The binder covers a mostly helical face of an anti-sigma factor antagonist from Chloroflexota, where exposed hydrophobic side chains lie among loops and charged residues. It is a nanobody, numbered sequentially along its chain and not by an antibody scheme. Every structure and binding outcome here comes from prediction, and none has been measured.

Target sequence: MNVLLETLPEQIYRIAPQGRLDAVTVPALEAVIDEQLAARHFRLIIDLSEVAYISSSGLRALLRARRQAQVGGGDVALCAMNARVTEVFEMIGFNNLFRIFGTSAAAAAALAKIVPASH

Starting nanobody: QVQLVESGGGLVQAGGSLRLSCAASGSVSDIMVMGWYRQAPGKERELVAAIIPEIDITYYADSVKGRFTISRDNAKNTVYLQMNSLKPEDTAVYYCAALVDDSPDKYWGQGTQVTVSS

The predicted pose of the binder on its target:
Amino acid sequence: MNVLLETLPEQIYRIAPQGRLDAVTVPALEAVIDEQLAARHFRLIIDLSEVAYISSSGLRALLRARRQAQVGGGDVALCAMNARVTEVFEMIGFNNLFRIFGTSAAAAAALAKIVPASH
Amino acid sequence: QVQLVESGGGLVQAGGSLRLSCAASGSVSDIMVMGWYRQAPGKERELVAAIIPEIDITYYADSVKGRFTISRDNAKNTVYLQMNSLKPEDTAVYYCAALVDDSPDKYWGQGTQVTVSS
Repeated sequence: MNVLLETLPEQIYRIAPQGRLDAVTVPALEAVIDEQLAARHFRLIIDLSEVAYISSSGLRALLRARRQAQVGGGDVALCAMNARVTEVFEMIGFNNLFRIFGTSAAAAAALAKIVPASH
Repeated sequence: QVQLVESGGGLVQAGGSLRLSCAASGSVSDIMVMGWYRQAPGKERELVAAIIPEIDITYYADSVKGRFTISRDNAKNTVYLQMNSLKPEDTAVYYCAALVDDSPDKYWGQGTQVTVSS
């Protein structure tokens, strides 16, 4: 699985997986997310623009990332979901759980408003 | 292909309880999400509760939190909706729905009527 990592202004990091997020491919995404969290990067964008499909393994990975980023004082924002991924999220109420945006720029603007933890 | 069969609807007094069941058959190992929708007369169908069985995550609409509980019987491919403290505004046709891995299709049951009288 190809996973793009991009550093944005204000210590925001965009992670863009490509293809399917399933049990075979999700470990590659998790490795990139874990590396960012270990480096104490807690304002993360998961850019889903190149994601065609997401399984329960993919959903679990996003939930874990969100929880760990929030413990660190940040958050996970999602962007650019296709119709299939959107349908999955809507059926399980994840559209009310995650910050979801049409574009990476909108996600970055929202994350920039989070005050970093001073302690 | 997945088939969903609902049961447990009926007439109940306000403050009462009902338990809905949704039995899944067919390609049940491919089910990613199961949930309950409801549709009152003249209104759009709305999500009430959902469960992702593999990771034991549940969702509830705000209007039912604390009163309704979704659960799964691990042995039977059956999902339940326990509805407590029922109100007249809970009156609707309740539909079971499922999303299946690697399929564009959403599967629906035929619905079961729940009527809560005051």

At the start, the binder's CDR1 and framework touch the target's M91, CDR2 reaches from S56 and R60 across to I92 and N96, and CDR3 meets R20, Y53, R84 and E87. Each mutant is made from the incumbent, the best design so far, and compared with it.

## Mutant 1: positions 59 and 103

Swapping Y to D at position 59 and S to R at position 103 is predicted to impair binding, so neither is kept. The binder's Y59 in CDR2 had rested on the target's I92 and G93 and hydrogen-bonded to N96, while S103 in CDR3 made a backbone hydrogen bond with the target's R84. The mutant cannot be placed reliably, and the swaps' effects cannot be separated.

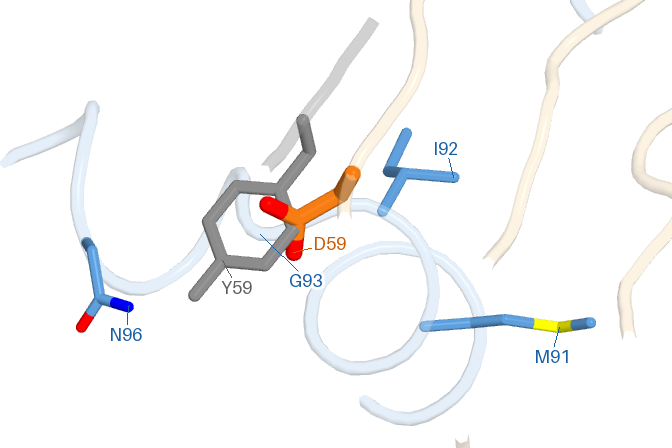
Y to D at position 59 near the target's M91, I92, G93 and N96, with the old side chain gray, the new one orange and target residues blue. Throughout, dashed lines are the polar contacts of just the one model drawn; the text counts only contacts that most of the models share.

## Mutant 2: position 104

P to Y at position 104 is predicted to improve binding and gives a new incumbent. The CDR3 proline only grazed the target's R84 and E87. Tyrosine lies against the target's Y53, R84, V85 and V88 and hydrogen-bonds to the I54 backbone. A broad ring with a polar tip seems to suit this site enough to outweigh contacts lost at binder positions 32, 99 and 100.

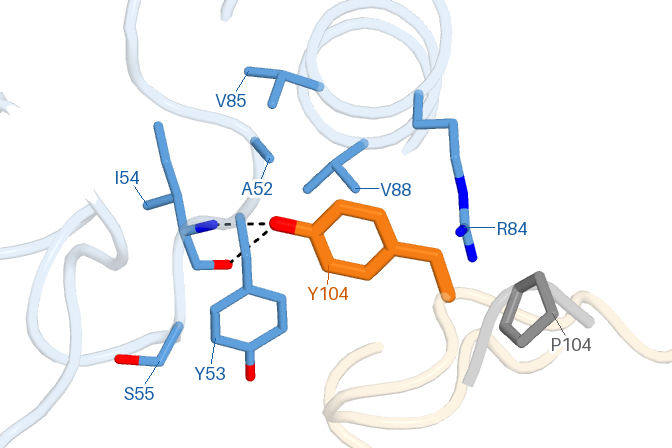
P to Y at position 104 among the target's Y53, I54, R84, V85 and V88.

## Mutant 3: positions 99 and 102

Together, L to M at position 99 and D to I at position 102 are predicted to improve binding, and both CDR3 swaps carry forward. Methionine covers the target's V88 and M91 as leucine did, and the binder's M32 regains V88. Isoleucine merely brushes the target's Y53, giving up aspartate's backbone hydrogen bond there and its salt bridge to R20. That bridge appears dispensable, but neither swap can be credited alone.

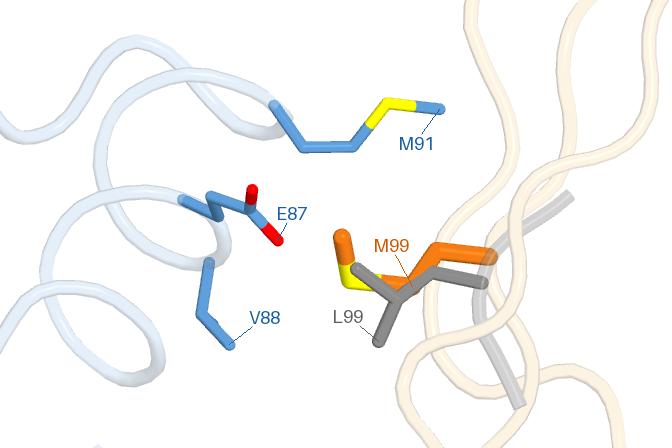
L to M at position 99 beside the target's E87, V88 and M91.

## Mutant 4: positions 54 and 59

E to Q at position 54 with Y to D at position 59 is predicted to impair binding severely, and the incumbent stays. Glutamine loses glutamate's hydrogen bond to the target's S56. Aspartate hardly reaches the target's I92 and G93 and loses N96. A short acid is plausibly a poor cover for I92, though either CDR2 swap could be responsible.

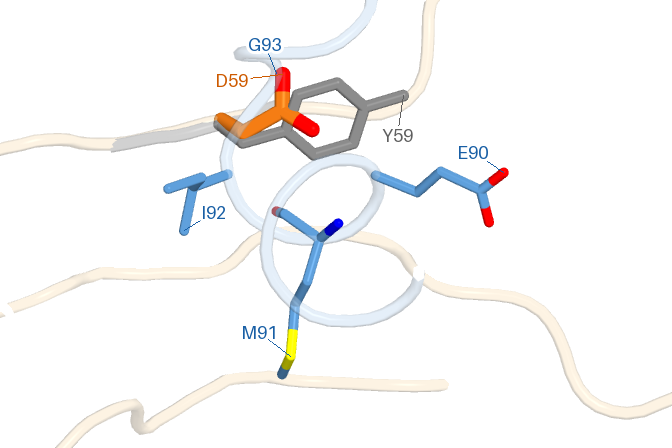
Y to D at position 59 near the target's E90, M91, I92 and G93, with the old binder overlaid on the new pose.

## Mutant 5: position 104

Y to D at position 104 is predicted to impair binding greatly and is rejected. Tyrosine had spanned the target's Y53, R84 and V88, whereas the mutant has no dependable pose. A possible attraction to R84 apparently cannot replace the ring.

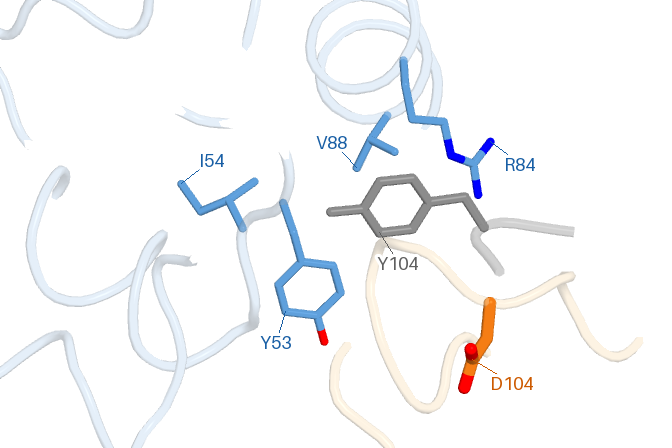
Y to D at position 104, with the target's Y53, I54, R84 and V88.

## Mutant 6: position 32

With M to N at position 32, predicted binding is badly impaired, so methionine stays. This CDR1 side chain had packed against the target's S55 and V88, while asparagine only skims S55 and S56. It is probably too short and polar to fill the space.

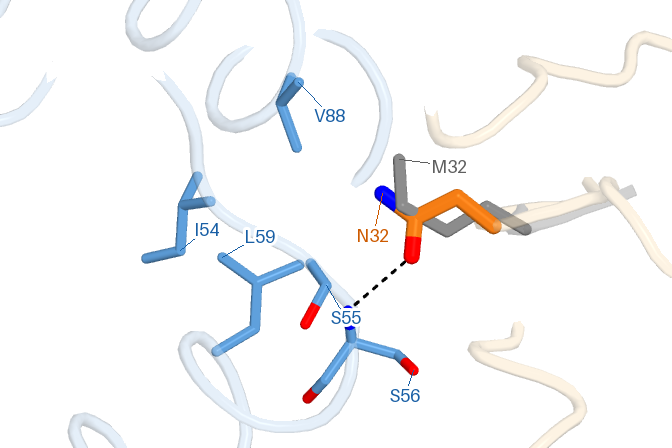
M to N at position 32 near the target's S55, S56, L59 and V88.

## Mutant 7: position 104

Y to T at position 104 is predicted to impair binding sharply and is dropped. No trustworthy pose emerges. Threonine has a hydroxyl, but likely lacks the reach for tyrosine's bond to the target's I54 backbone or its packing on Y53, R84 and V88.

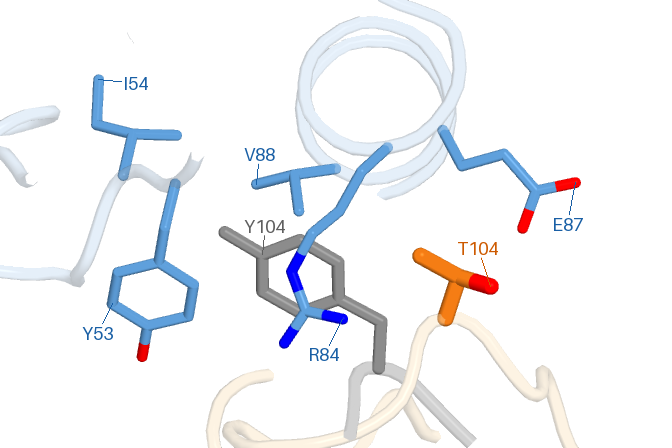
Y to T at position 104, with the target's Y53, I54, R84, E87 and V88.

## Mutant 8: position 55

I to L at position 55 is predicted to impair binding heavily, leaving the incumbent in place. Leucine keeps this CDR2 position's contact with the target's R60 and adds S56, while the binder's framework L47 loses the target's I92. These small shifts do not explain so large a drop.

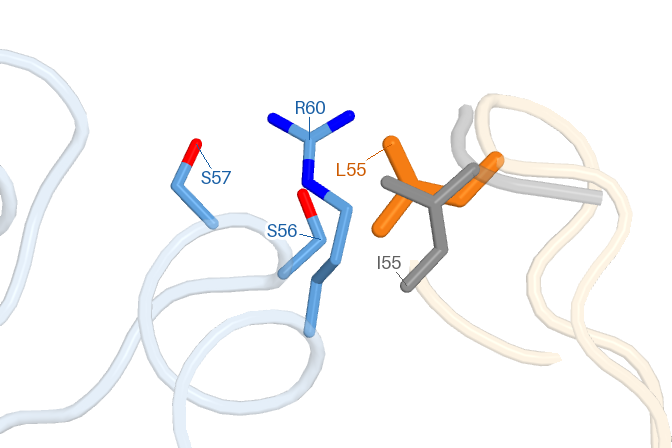
I to L at position 55 beside the target's S56, S57 and R60.

## Mutant 9: position 104

For Y to G at position 104, the prediction is greatly impaired binding, and tyrosine stays. Glycine scarcely meets the target's R84 and E87, and the ring's packing and hydrogen bond vanish. New contacts from the binder's M32 and A97 apparently cannot offset the vacated site.

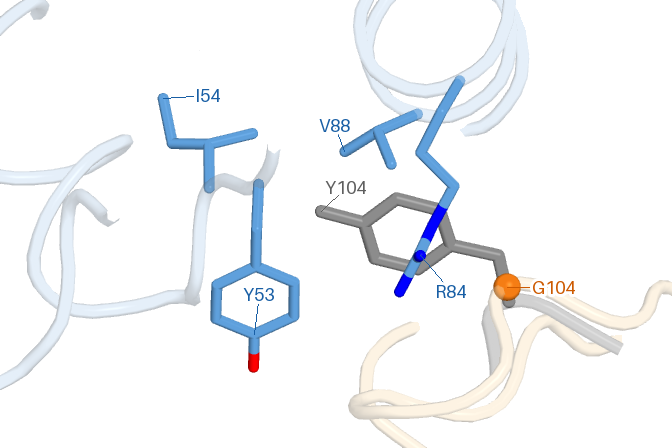
Y to G at position 104, with the target's Y53, I54, R84 and V88.

## Mutant 10: positions 50 and 59

A to H at position 50 plus Y to R at position 59 is predicted to impair binding severely, and the pair is discarded. In CDR2, histidine keeps alanine's contact with the target's I92 and bonds to its backbone. Arginine trades the target's I92 and N96 for hydrogen bonds to the E90 and M91 backbone. Meanwhile the binder's M32, V33 and Y37 lose the target's V88, I92 and M91, respectively. The added bulk may displace this hydrophobic packing, though neither swap is isolated.

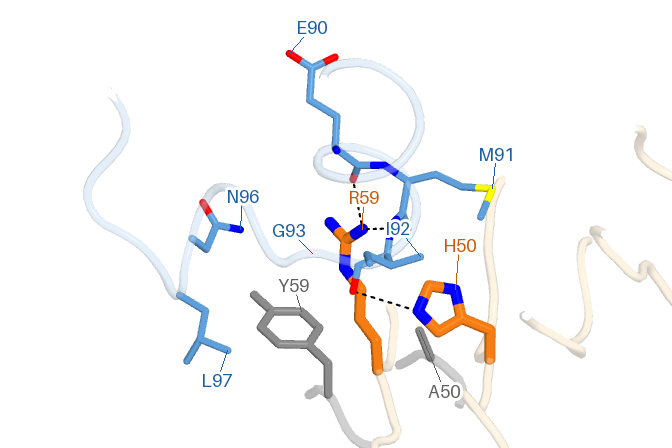
Y to R at position 59 and A to H at position 50 around the target's E90, M91, I92, G93 and N96.

## Mutant 11: position 52

Changing I to A at position 52 is predicted to impair binding greatly, so isoleucine remains. It had packed from CDR2 against the target's I92, whereas alanine makes no lasting contact. The binder's L47 and A50 lose that residue too, suggesting that I52 supports a cluster around it.

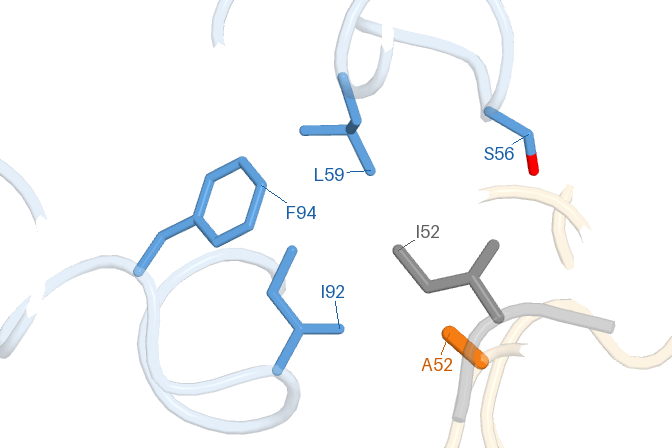
I to A at position 52 near the target's S56, L59, I92 and F94.

## Mutant 12: position 33

V to I at position 33 is predicted to improve binding, and this mutant takes over. Both CDR1 side chains touch the target's M91 and I92. The extra carbon may fit these hydrophobic partners more snugly, even though the binder's L47 loses its contact with I92.

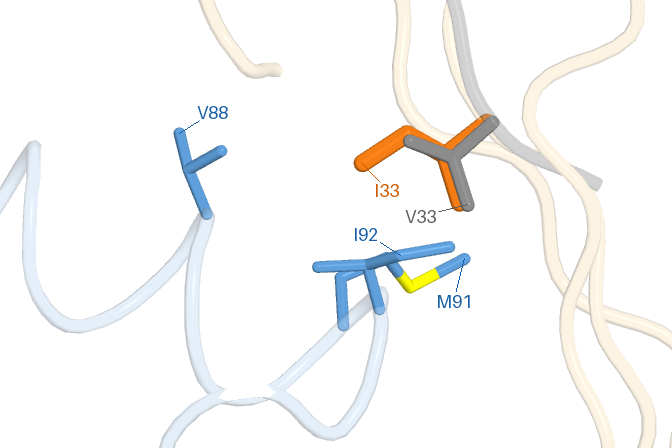
V to I at position 33 against the target's V88, M91 and I92.

## Mutant 13: position 32

M to L at position 32 leaves predicted binding about the same, and methionine is retained. Contact moves from the target's V88 to S56. Given the asparagine result, hydrophobic character seems to matter more here than the exact partner.

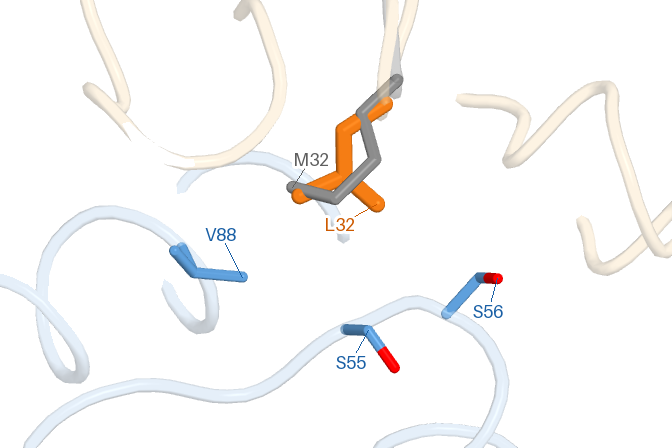
M to L at position 32 near the target's S55, S56 and V88.

## Mutant 14: position 106

K to T at position 106 is predicted to make little difference to binding and is not adopted. Both CDR3 residues only brush the target's M91, so there is probably little to lose. The binder's Y59 gains the target's L97 without evident benefit.

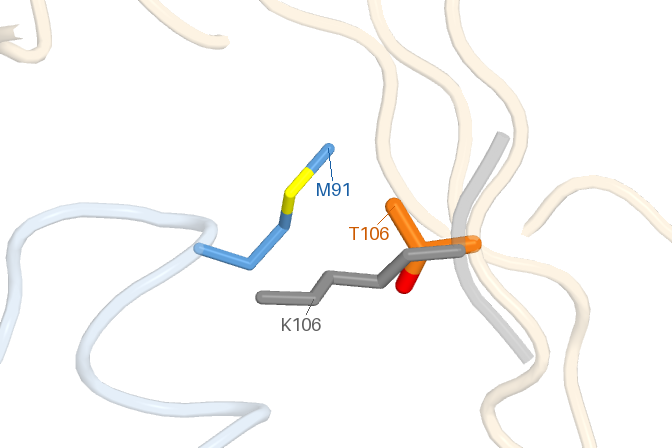
K to T at position 106 near the target's M91.

## Mutant 15: positions 102 and 104

I to W at position 102 with Y to M at position 104 is predicted to impair binding strongly, and neither is kept. Tryptophan leans on the target's R20, losing isoleucine's backbone hydrogen bond to R84. Methionine picks up such a bond and still covers the target's Y53, R84 and V88, but loses the bond to I54. That loss or tryptophan's bulk could be the cause.

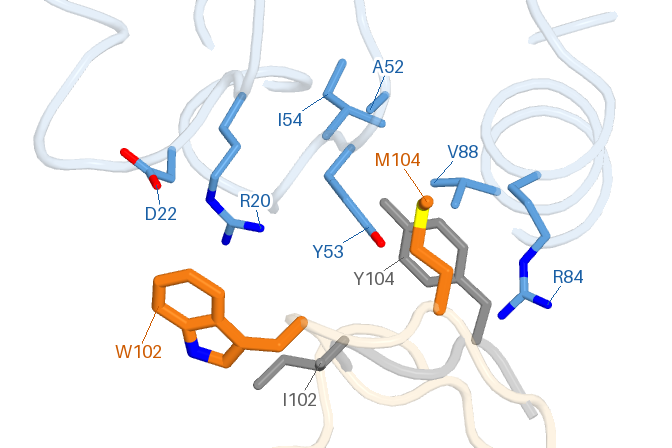
Y to M at position 104 and I to W at position 102, with the target's R20, Y53, I54, R84 and V88.

## Mutant 16: positions 59 and 101

Y to R at position 59 and D to Q at position 101 are jointly predicted to improve binding, and both join the incumbent. Arginine gives up the target's N96 but lies along I92, F94 and L97 and hydrogen-bonds to the G93 backbone, as suits a long chain with a polar end. Glutamine in CDR3 loses aspartate's bond to the target's Y53, while the binder's Y37 and I102 gain hydrogen bonds. Credit cannot be divided, but arginine looks viable here, now with A50 and I33 in place.

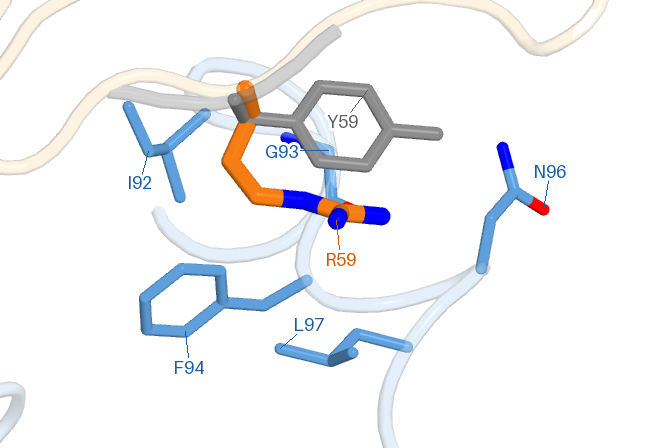
Y to R at position 59 beside the target's I92, G93, F94, N96 and L97.

## Mutant 17: positions 55 and 102

After I to Q at position 55 and I to F at position 102, predicted binding is essentially unchanged, and the incumbent stands. Glutamine still touches the target's S56 and R60, exchanging a backbone hydrogen bond with R60 for a bond to S56. Phenylalanine preserves the backbone bonds with the target's Y53 and R84. Added packing by the binder's I52 and I57 may balance the loss of R59's bond to the target's G93.

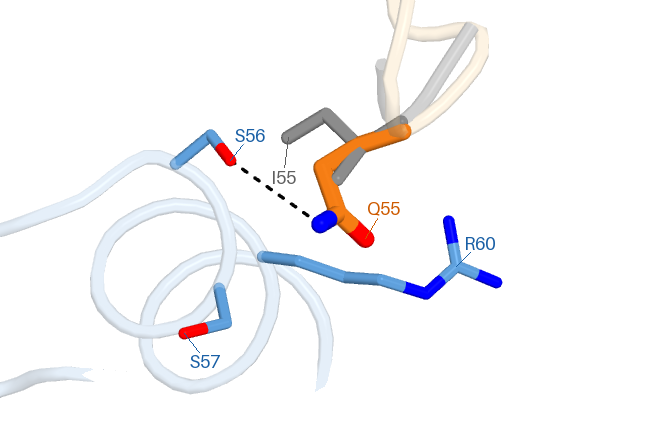
I to Q at position 55 beside the target's S56, S57 and R60.

## What the target wants

Mutant 16 is the best design, with a confidently modelled interface and predicted binding far better than the start. It carries the new binder residues I33, R59, M99, Q101, I102 and Y104.

Final sequence: QVQLVESGGGLVQAGGSLRLSCAASGSVSDIMIMGWYRQAPGKERELVAAIIPEIDITRYADSVKGRFTISRDNAKNTVYLQMNSLKPEDTAVYYCAAMVQISYDKYWGQGTQVTVSS

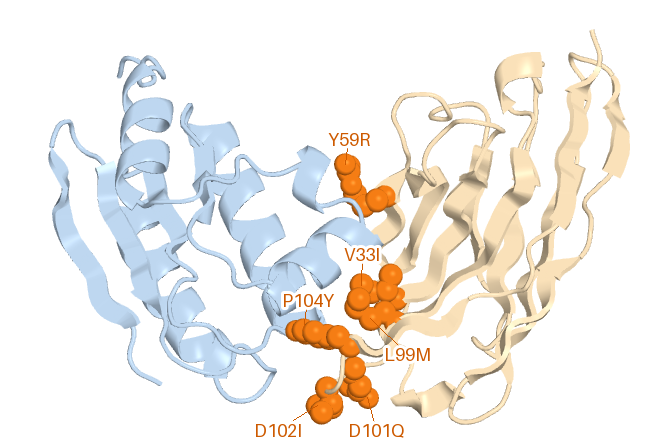
The final complex, with the target pale blue, the binder pale orange and side chains that differ from the start as orange spheres.

The predictions favor close hydrophobic cover of the target's V88, M91 and I92, supplied by the binder's I33, Y37, A50, I52 and M99. They also favor tyrosine at binder position 104, packing among the target's Y53, R84 and V88 while bonding to the I54 backbone. Binder position 32 suits methionine or leucine, and position 59 a large side chain with a polar tip, such as tyrosine or arginine. Position 106 tolerates threonine, and the salt bridge to the target's R20 appears optional.

The predictions argue against small residues at binder position 104, alanine at 52, asparagine at 32 and even the conservative leucine at 55. Aspartate at 59, histidine at 50, glutamine at 54, tryptophan at 102 and methionine at 104 deserve caution, although each is disfavored only as part of a pair.